Engineer: The target is a Gfo/Idh/MocA family oxidoreductase from Lactobacillaceae, possibly just one domain, and the site spans strands, helices and adjoining loops. The binder is a nanobody, numbered sequentially.

Target: MKKIKIGLIGLGRIGKMHLQNLANLRDLFEVTAICDPYSAELVELAKQFNISYTTKDYRELLKRPDVEAVAIASATNTHAEIIMAAARAKKNIMCEKPIDTDVARIKEVLKVVAITT

Starting nanobody: QVQLQESGGGLVQAGGSLRLSCAASGRPSRFIAFGWFRKAPGKEREFVAAIDWSGGSTYYADSVKGRFAFSRDNAKNTVYLQMNSLKPEDTAVYYCVAIALHPVTSSYYLLRPYWGQGTQVTVSS

Predicted structure:
Amino acid sequence: MKKIKIGLIGLGRIGKMHLQNLANLRDLFEVTAICDPYSAELVELAKQFNISYTTKDYRELLKRPDVEAVAIASATNTHAEIIMAAARAKKNIMCEKPIDTDVARIKEVLKVVAITT
Amino acid sequence: QVQLQESGGGLVQAGGSLRLSCAASGRPSRFIAFGWFRKAPGKEREFVAAIDWSGGSTYYADSVKGRFAFSRDNAKNTVYLQMNSLKPEDTAVYYCVAIALHPVTSSYYLLRPYWGQGTQVTVSS
């Protein structure tokens, strides 16, 4: 069965929880890239989980052909920006709960999703 | 899987009204938002209106604001676009889109768009 290749954006407490959860579901997921602009642990986490790519800039993660979907665990105020960038890069968006998008951004999300699909 | 069925298109004179419907079927999706887009010959597909499914807030393109009203019926999984004061410039194929969560596991979902087949609206002068 083909695994979904995940780029994980944000490695705070919630992001680390998702990294572990996705690694525990290796029949379904492969975490191929991780990203955090501020985490001092980025390289160590990549080594621990055998992840081949790290970056501080999510835009670089979105360029990777071995990232099929992104999981967004960064600060909530960054979610709409990252969702739009991911859609423009033709990446699927994985979430644990409905992505919290403010009212002003829903129409922009629809426009970008409509274009890329 | 989610399937969308549009209806309510047709031919109408300028100044007239039409009501488009978009009925969603299928399980087990959680809807985030619905939208309407339109495609006229020689033009790119353009955003018309959106509705936030949980809160019911509506949003409109400037070209239709004040003339179109987007609404929902949660019990029927259906959304409606009331189109008033129609102009020849509103002539297009109108597409319904739903943004929904597609489950991968009990805990993880993919956010996916689902599109209807489109319904023709023709506004004659």

Analyst: All structures and binding effects here are computed, not measured. Initially, the binder's CDR3 pairs with a target strand through backbone hydrogen bonds, from Y109 to target C95 and L111 to target I93. Framework residues F37 and F47 cover the helix around target K111.

Engineer: Is weaker binding predicted with G35N in CDR1 and Y109V in CDR3?

Analyst: No, comparable binding is predicted, so the starting design stays. V109 keeps the backbone bond and adds side-chain contact with target C95, while N35 makes no lasting contact. The pose shifts, gaining a salt bridge but losing packing elsewhere.

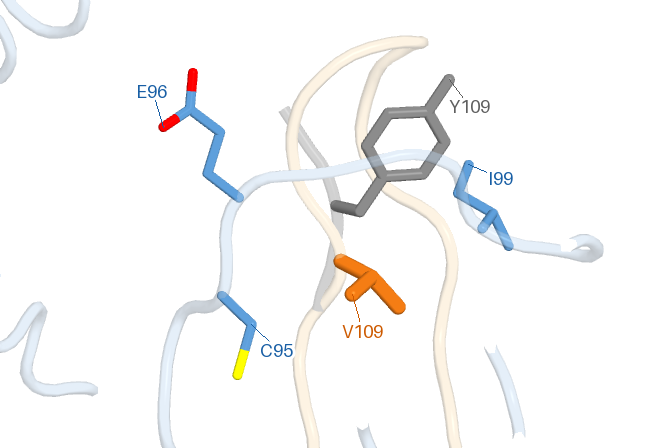
Y109V beside target C95, E96 and I99, with the old side chain gray, the new orange and target residues blue. Here and below, any dashes link polar atoms that lie close in one sampled model; the discussion ignores those that don't recur across predictions.

Engineer: Is the P113F variant, in CDR3, predicted to be the better binder?

Analyst: Yes, and it becomes the best design so far. Proline touched target V113; phenylalanine reaches target A87 and I93, and its backbone hydrogen-bonds to target N92. A larger hydrophobic side chain and a freed backbone NH plausibly suit this strand edge.

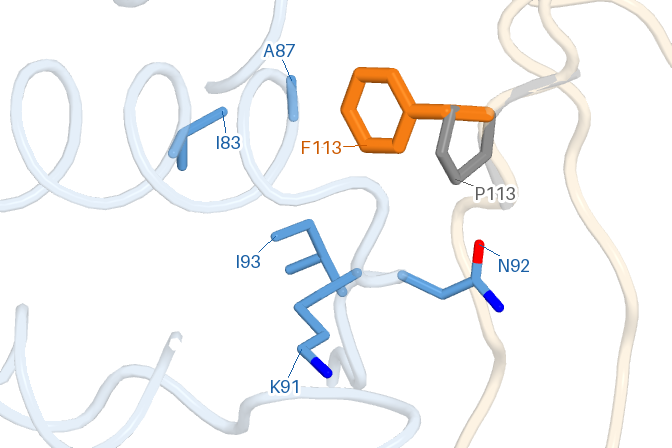
P113F near target A87, N92 and I93, with the old binder laid onto the new pose.

Engineer: Is R30K in CDR1 worth pursuing?

Analyst: Not for binding, which is predicted unchanged, so R30 stays. Arginine only grazed target I99, and lysine finds no consistent partner.

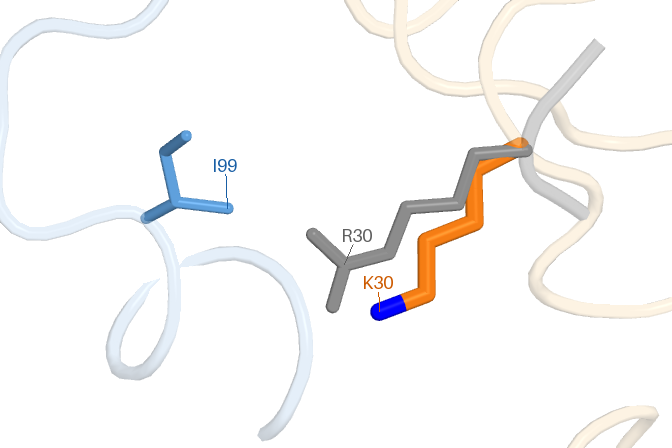
R30K near target I99.

Engineer: Would F113Y make the binder better?

Analyst: Probably not; it looks unchanged, and F113 stays. Tyrosine retains the contacts with target A87 and N92, though not I93. The hydroxyl apparently adds nothing.

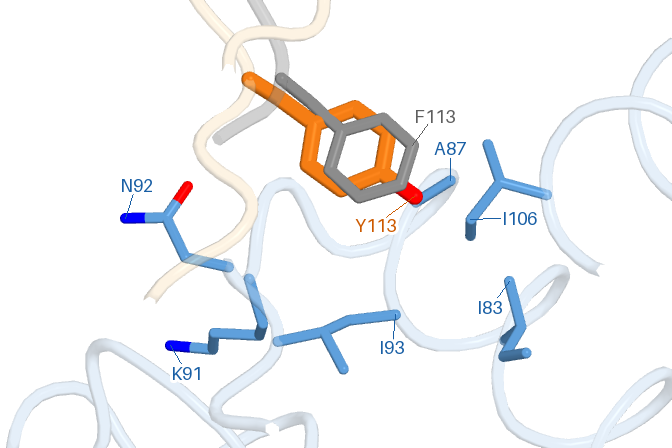
F113Y near target A87, N92 and I93.

Engineer: Would one expect Y108F with Y109Q, both in CDR3, to bind less well?

Analyst: No, better binding is expected, and both carry forward. Y108 hydrogen-bonded to target H18 and N21. In a shifted pose, F108 reaches target A71, A73 and C95, a nonpolar patch that may suit a ring without a hydroxyl. Q109 keeps the backbone bond but loses tyrosine's packing. Neither edit can be credited separately.

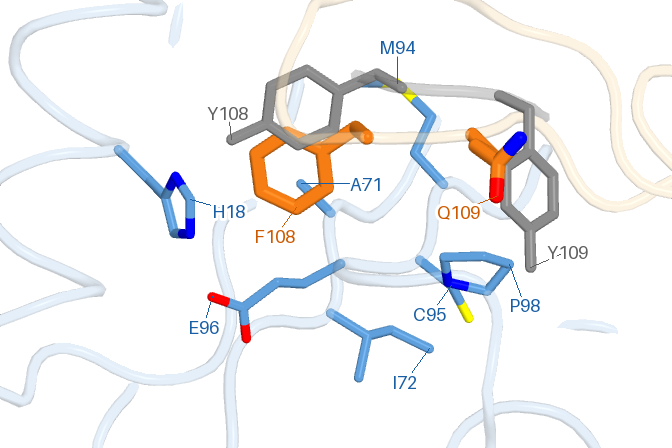
Y108F and Y109Q near target H18, A71, M94 and C95.

Engineer: Is Y59S in CDR2, with Q109Y, predicted to be better?

Analyst: Yes, predicted better, and this is now the best design so far. Y59 had only marginal contact; S59 and neighboring S57 both settle against target V103, perhaps because the smaller residue allows a closer approach. Y109 keeps the same backbone bond, so its share is unclear.

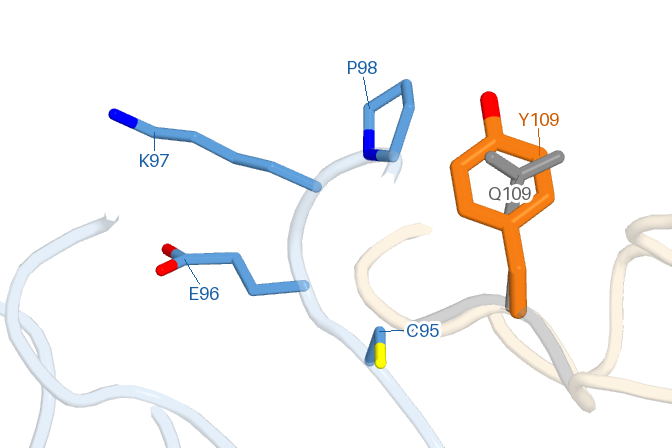
Q109Y beside target C95, E96, K97 and P98.

Engineer: Is D52W in CDR2, with Y109Q, worth pursuing?

Analyst: No, predicted binding is far worse. Tryptophan contacts target I106, K107 and L110, where aspartate hardly reached the surface, but binder S57 loses target V103. Q109 keeps its backbone bond and touches target K97. Since glutamine was tolerated earlier, tryptophan's bulk is the likelier problem.

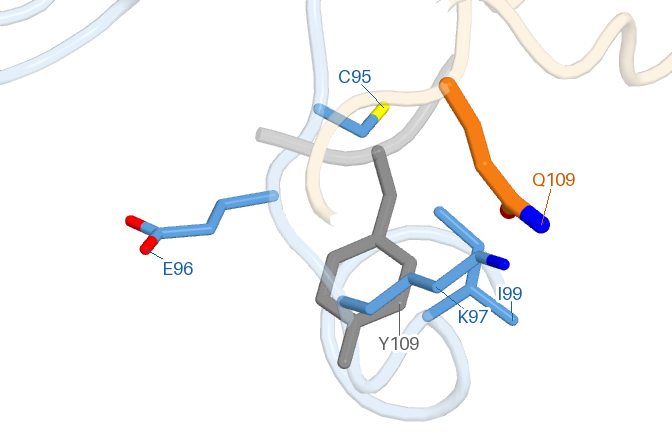
Y109Q beside target C95, E96, K97 and I99.

Engineer: Would V104E with T105V, in CDR3, improve the binder?

Analyst: Probably not; it looks worse. V105 adds target L25 to threonine's contact with target F29. E104, like valine, only brushes target F29 and M94. An unpaired charge beside those hydrophobic residues may be the cost.

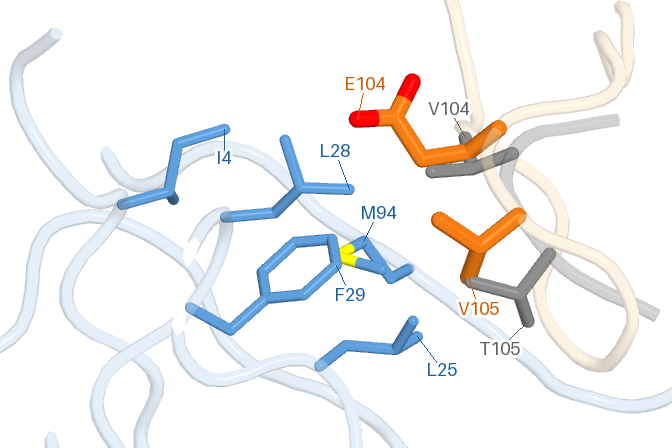
V104E and T105V near target L25, F29 and M94.

Engineer: Is weaker binding expected from S59Y with S107D in CDR3?

Analyst: Yes, far weaker binding is expected. Y59 adds a hydrogen bond to target V103's backbone, while binder S57 loses that residue. D107 touches target H18 and bonds to target N21 and K97, where serine made little contact. The new bonds don't explain the decline, though partly burying a carboxylate could.

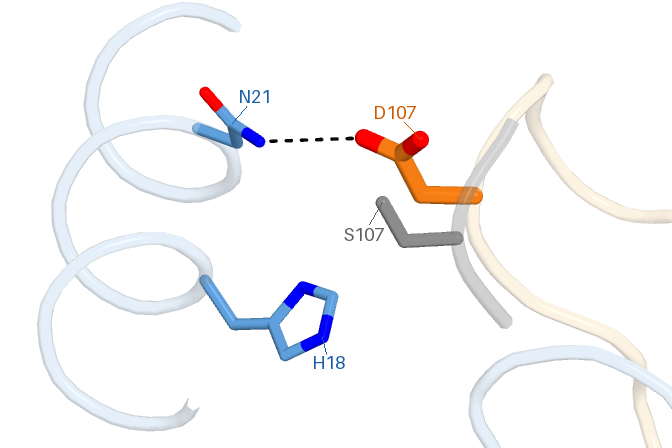
S107D near target H18 and N21.

Engineer: Is F34S in CDR1, with F108Y, predicted to be better?

Analyst: No, predicted far worse. Y108 regains its hydrogen bonds to target H18 and N21 but leaves target A71 and A73. The pose shifts, weakening the hold on target V103, I106 and K107. Position 34 hardly meets the target either way, but serine might undermine the nanobody's core.

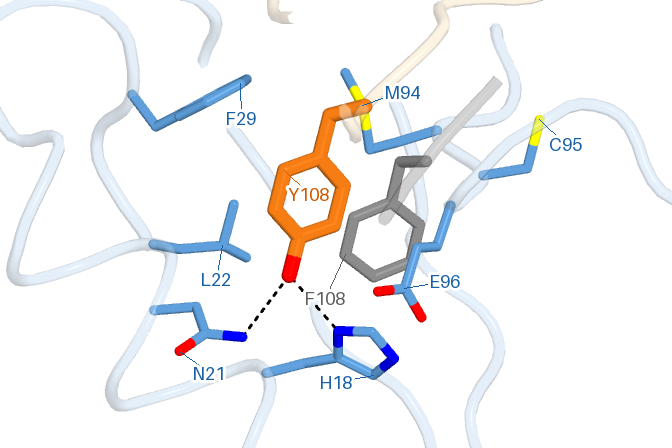
F108Y near target H18, N21, L22 and M94.

Engineer: Is I32K in CDR1, with S106P in CDR3, worth pursuing?

Analyst: Yes, it is predicted to bind better, and both carry forward. Isoleucine rested against target P98 and I99. Lysine hydrogen-bonds to the backbone of target I99 and T101 while touching target I106. S106 had no stable partner, whereas P106's backbone bonds to target K97. Lysine's reach and proline's rigidity could both help.

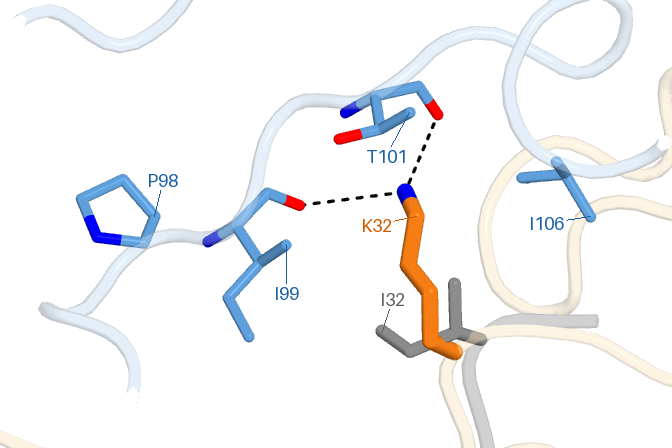
I32K near target P98, I99, T101 and I106.

Engineer: Would S107D with F113P make the binder better?

Analyst: Probably not; it looks far worse. D107 trades serine's backbone bond with target K97 for contacts with target H18 and N21. P113 loses target I93, lying against target V113 and T117 instead. Binder K32 and R45 also lose hydrogen bonds.

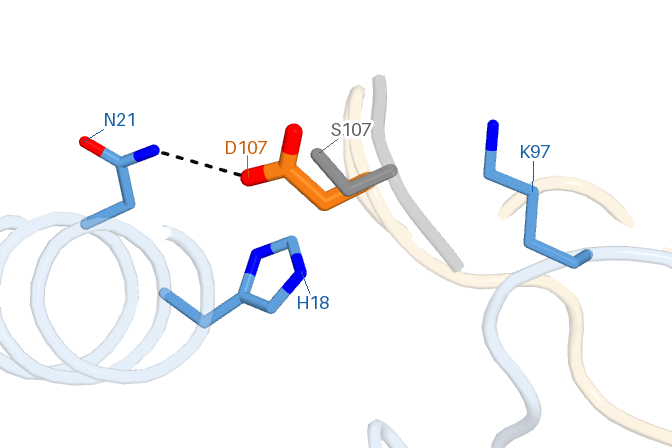
S107D near target H18, N21 and K97.

Engineer: Is F34G alone expected to weaken binding?

Analyst: Yes, weaker binding is expected. Both residues only skim target L110, yet binder K32 loses target I106 and R45 loses its bond to target A114. F34 probably supports the interface from within, which also fits the serine variant.

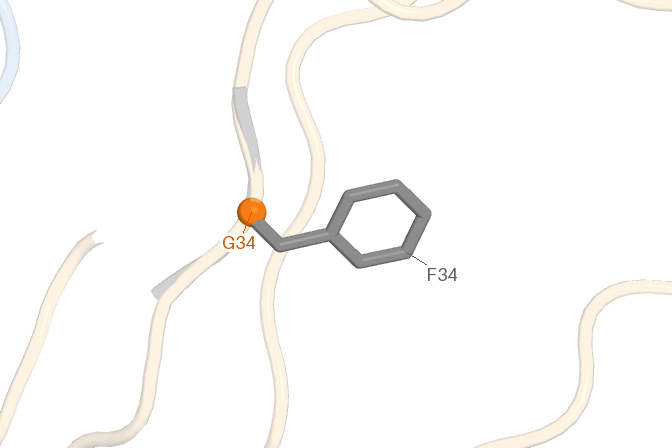
F34G, with no target residue close enough to be drawn.

Engineer: Is F31Y in CDR1, with P103D in CDR3, predicted to be better?

Analyst: No, predicted comparable, so neither is kept. Neither ring at 31 engages the target. D103 forms a salt bridge with target K97, which proline scarcely reached, but desolvation or lost rigidity may offset it.

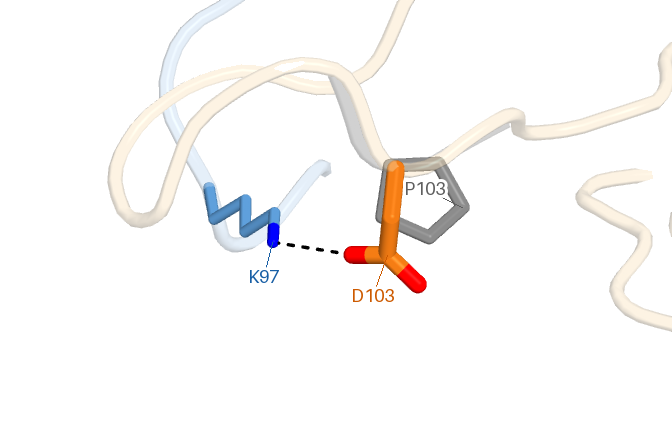
P103D beside target K97.

Engineer: Is L110M with L111K, in CDR3, worth pursuing?

Analyst: No, predicted binding is far worse, and the pose is too uncertain to assign contacts. Binder L110 was peripheral, but L111 nestled among target I83, I93 and I99. Lysine would plausibly be costly in that hydrophobic pocket, though methionine's effect isn't isolated.

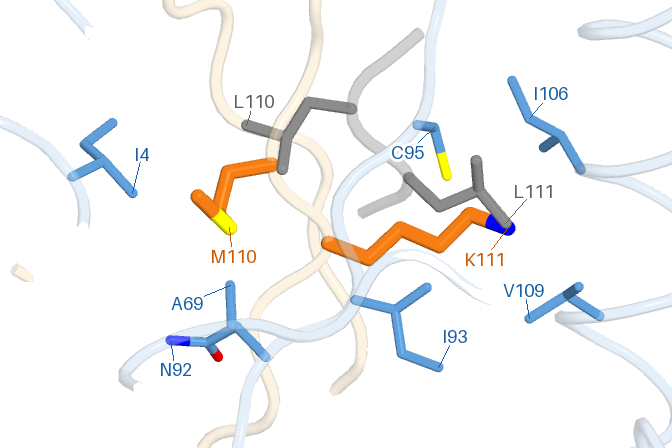
L110M and L111K near target N92, I93, C95 and V109, in an uncertain pose.

Engineer: Would P103D with F113P improve the binder?

Analyst: Probably not; it looks worse. The salt bridge to target K97 returns, but P113 gives up target I93, and binder K32 and R45 lose their hydrogen bonds. P103D appeared harmless earlier, so proline at 113 is the likelier cause.

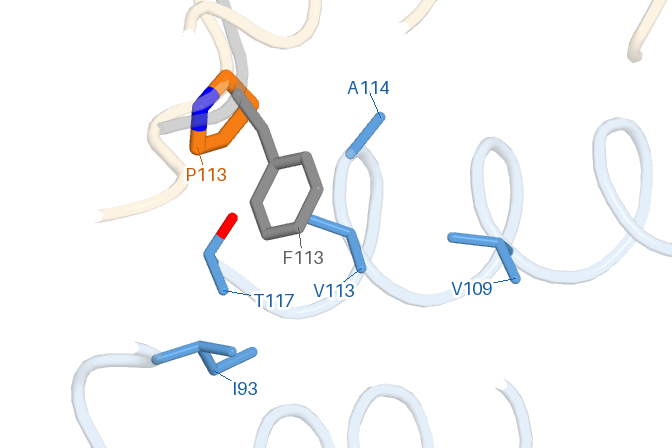
F113P near target I93, V113, A114 and T117.

Engineer: Is weaker binding predicted for A50F in CDR2 with F113M?

Analyst: Yes, far weaker binding is predicted, with no reliable pose. A50 sat just off target V103, I106 and L110, so phenylalanine may crowd that helix. Methionine also removes the ring against target I93 and V113. Either could be responsible.

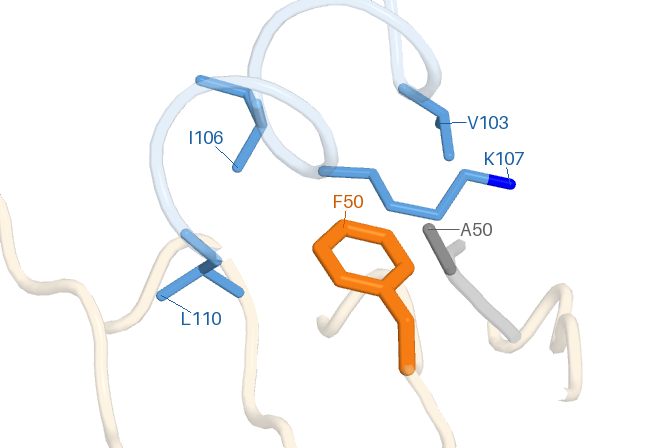
A50F near target V103, I106, K107 and L110, in an uncertain pose.

Engineer: Which design is best overall?

Analyst: The one carrying I32K, Y59S, S106P, Y108F and P113F. It is predicted to bind far better than the start, with a confidently modelled interface.

Final nanobody: QVQLQESGGGLVQAGGSLRLSCAASGRPSRFKAFGWFRKAPGKEREFVAAIDWSGGSTSYADSVKGRFAFSRDNAKNTVYLQMNSLKPEDTAVYYCVAIALHPVTPSFYLLRFYWGQGTQVTVSS

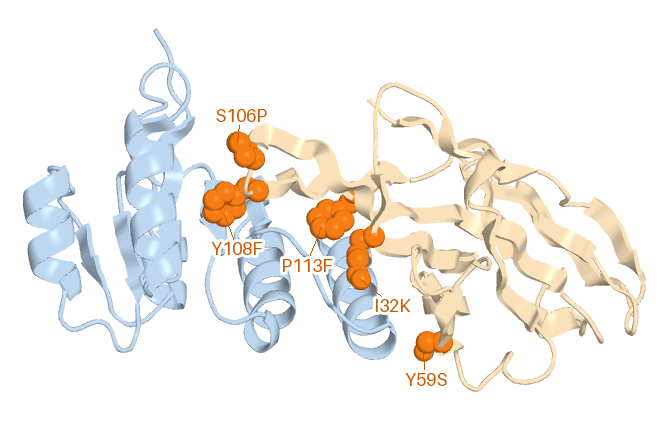
The final complex, with the target pale blue, the binder pale orange and side chains that differ from the start as orange spheres.

Engineer: What does this target want from a binder?

Analyst: The predictions favor a CDR3 whose backbone pairs with target I93, C95 and K97, anchored by hydrophobic side chains: phenylalanine at 108, leucine at 111 and an aromatic ring at 113. Position 109 appears more tolerant, holding its backbone bond as tyrosine, valine or glutamine.

They also favor binder K32 reaching the target's loop backbone, P106 in CDR3, and small residues at 50, 52 and 59 facing the helix from target V103 to L110. Binder F37, F47 and W115 cover that helix farther along, and F34 seems to provide internal support.

They disfavor shrinking 34, proline at 113, bulk in CDR2, and charges at 104, 107 or 111, although most of that evidence comes from paired edits. Extra hydrogen bonds or salt bridges are no guarantee of better predicted binding.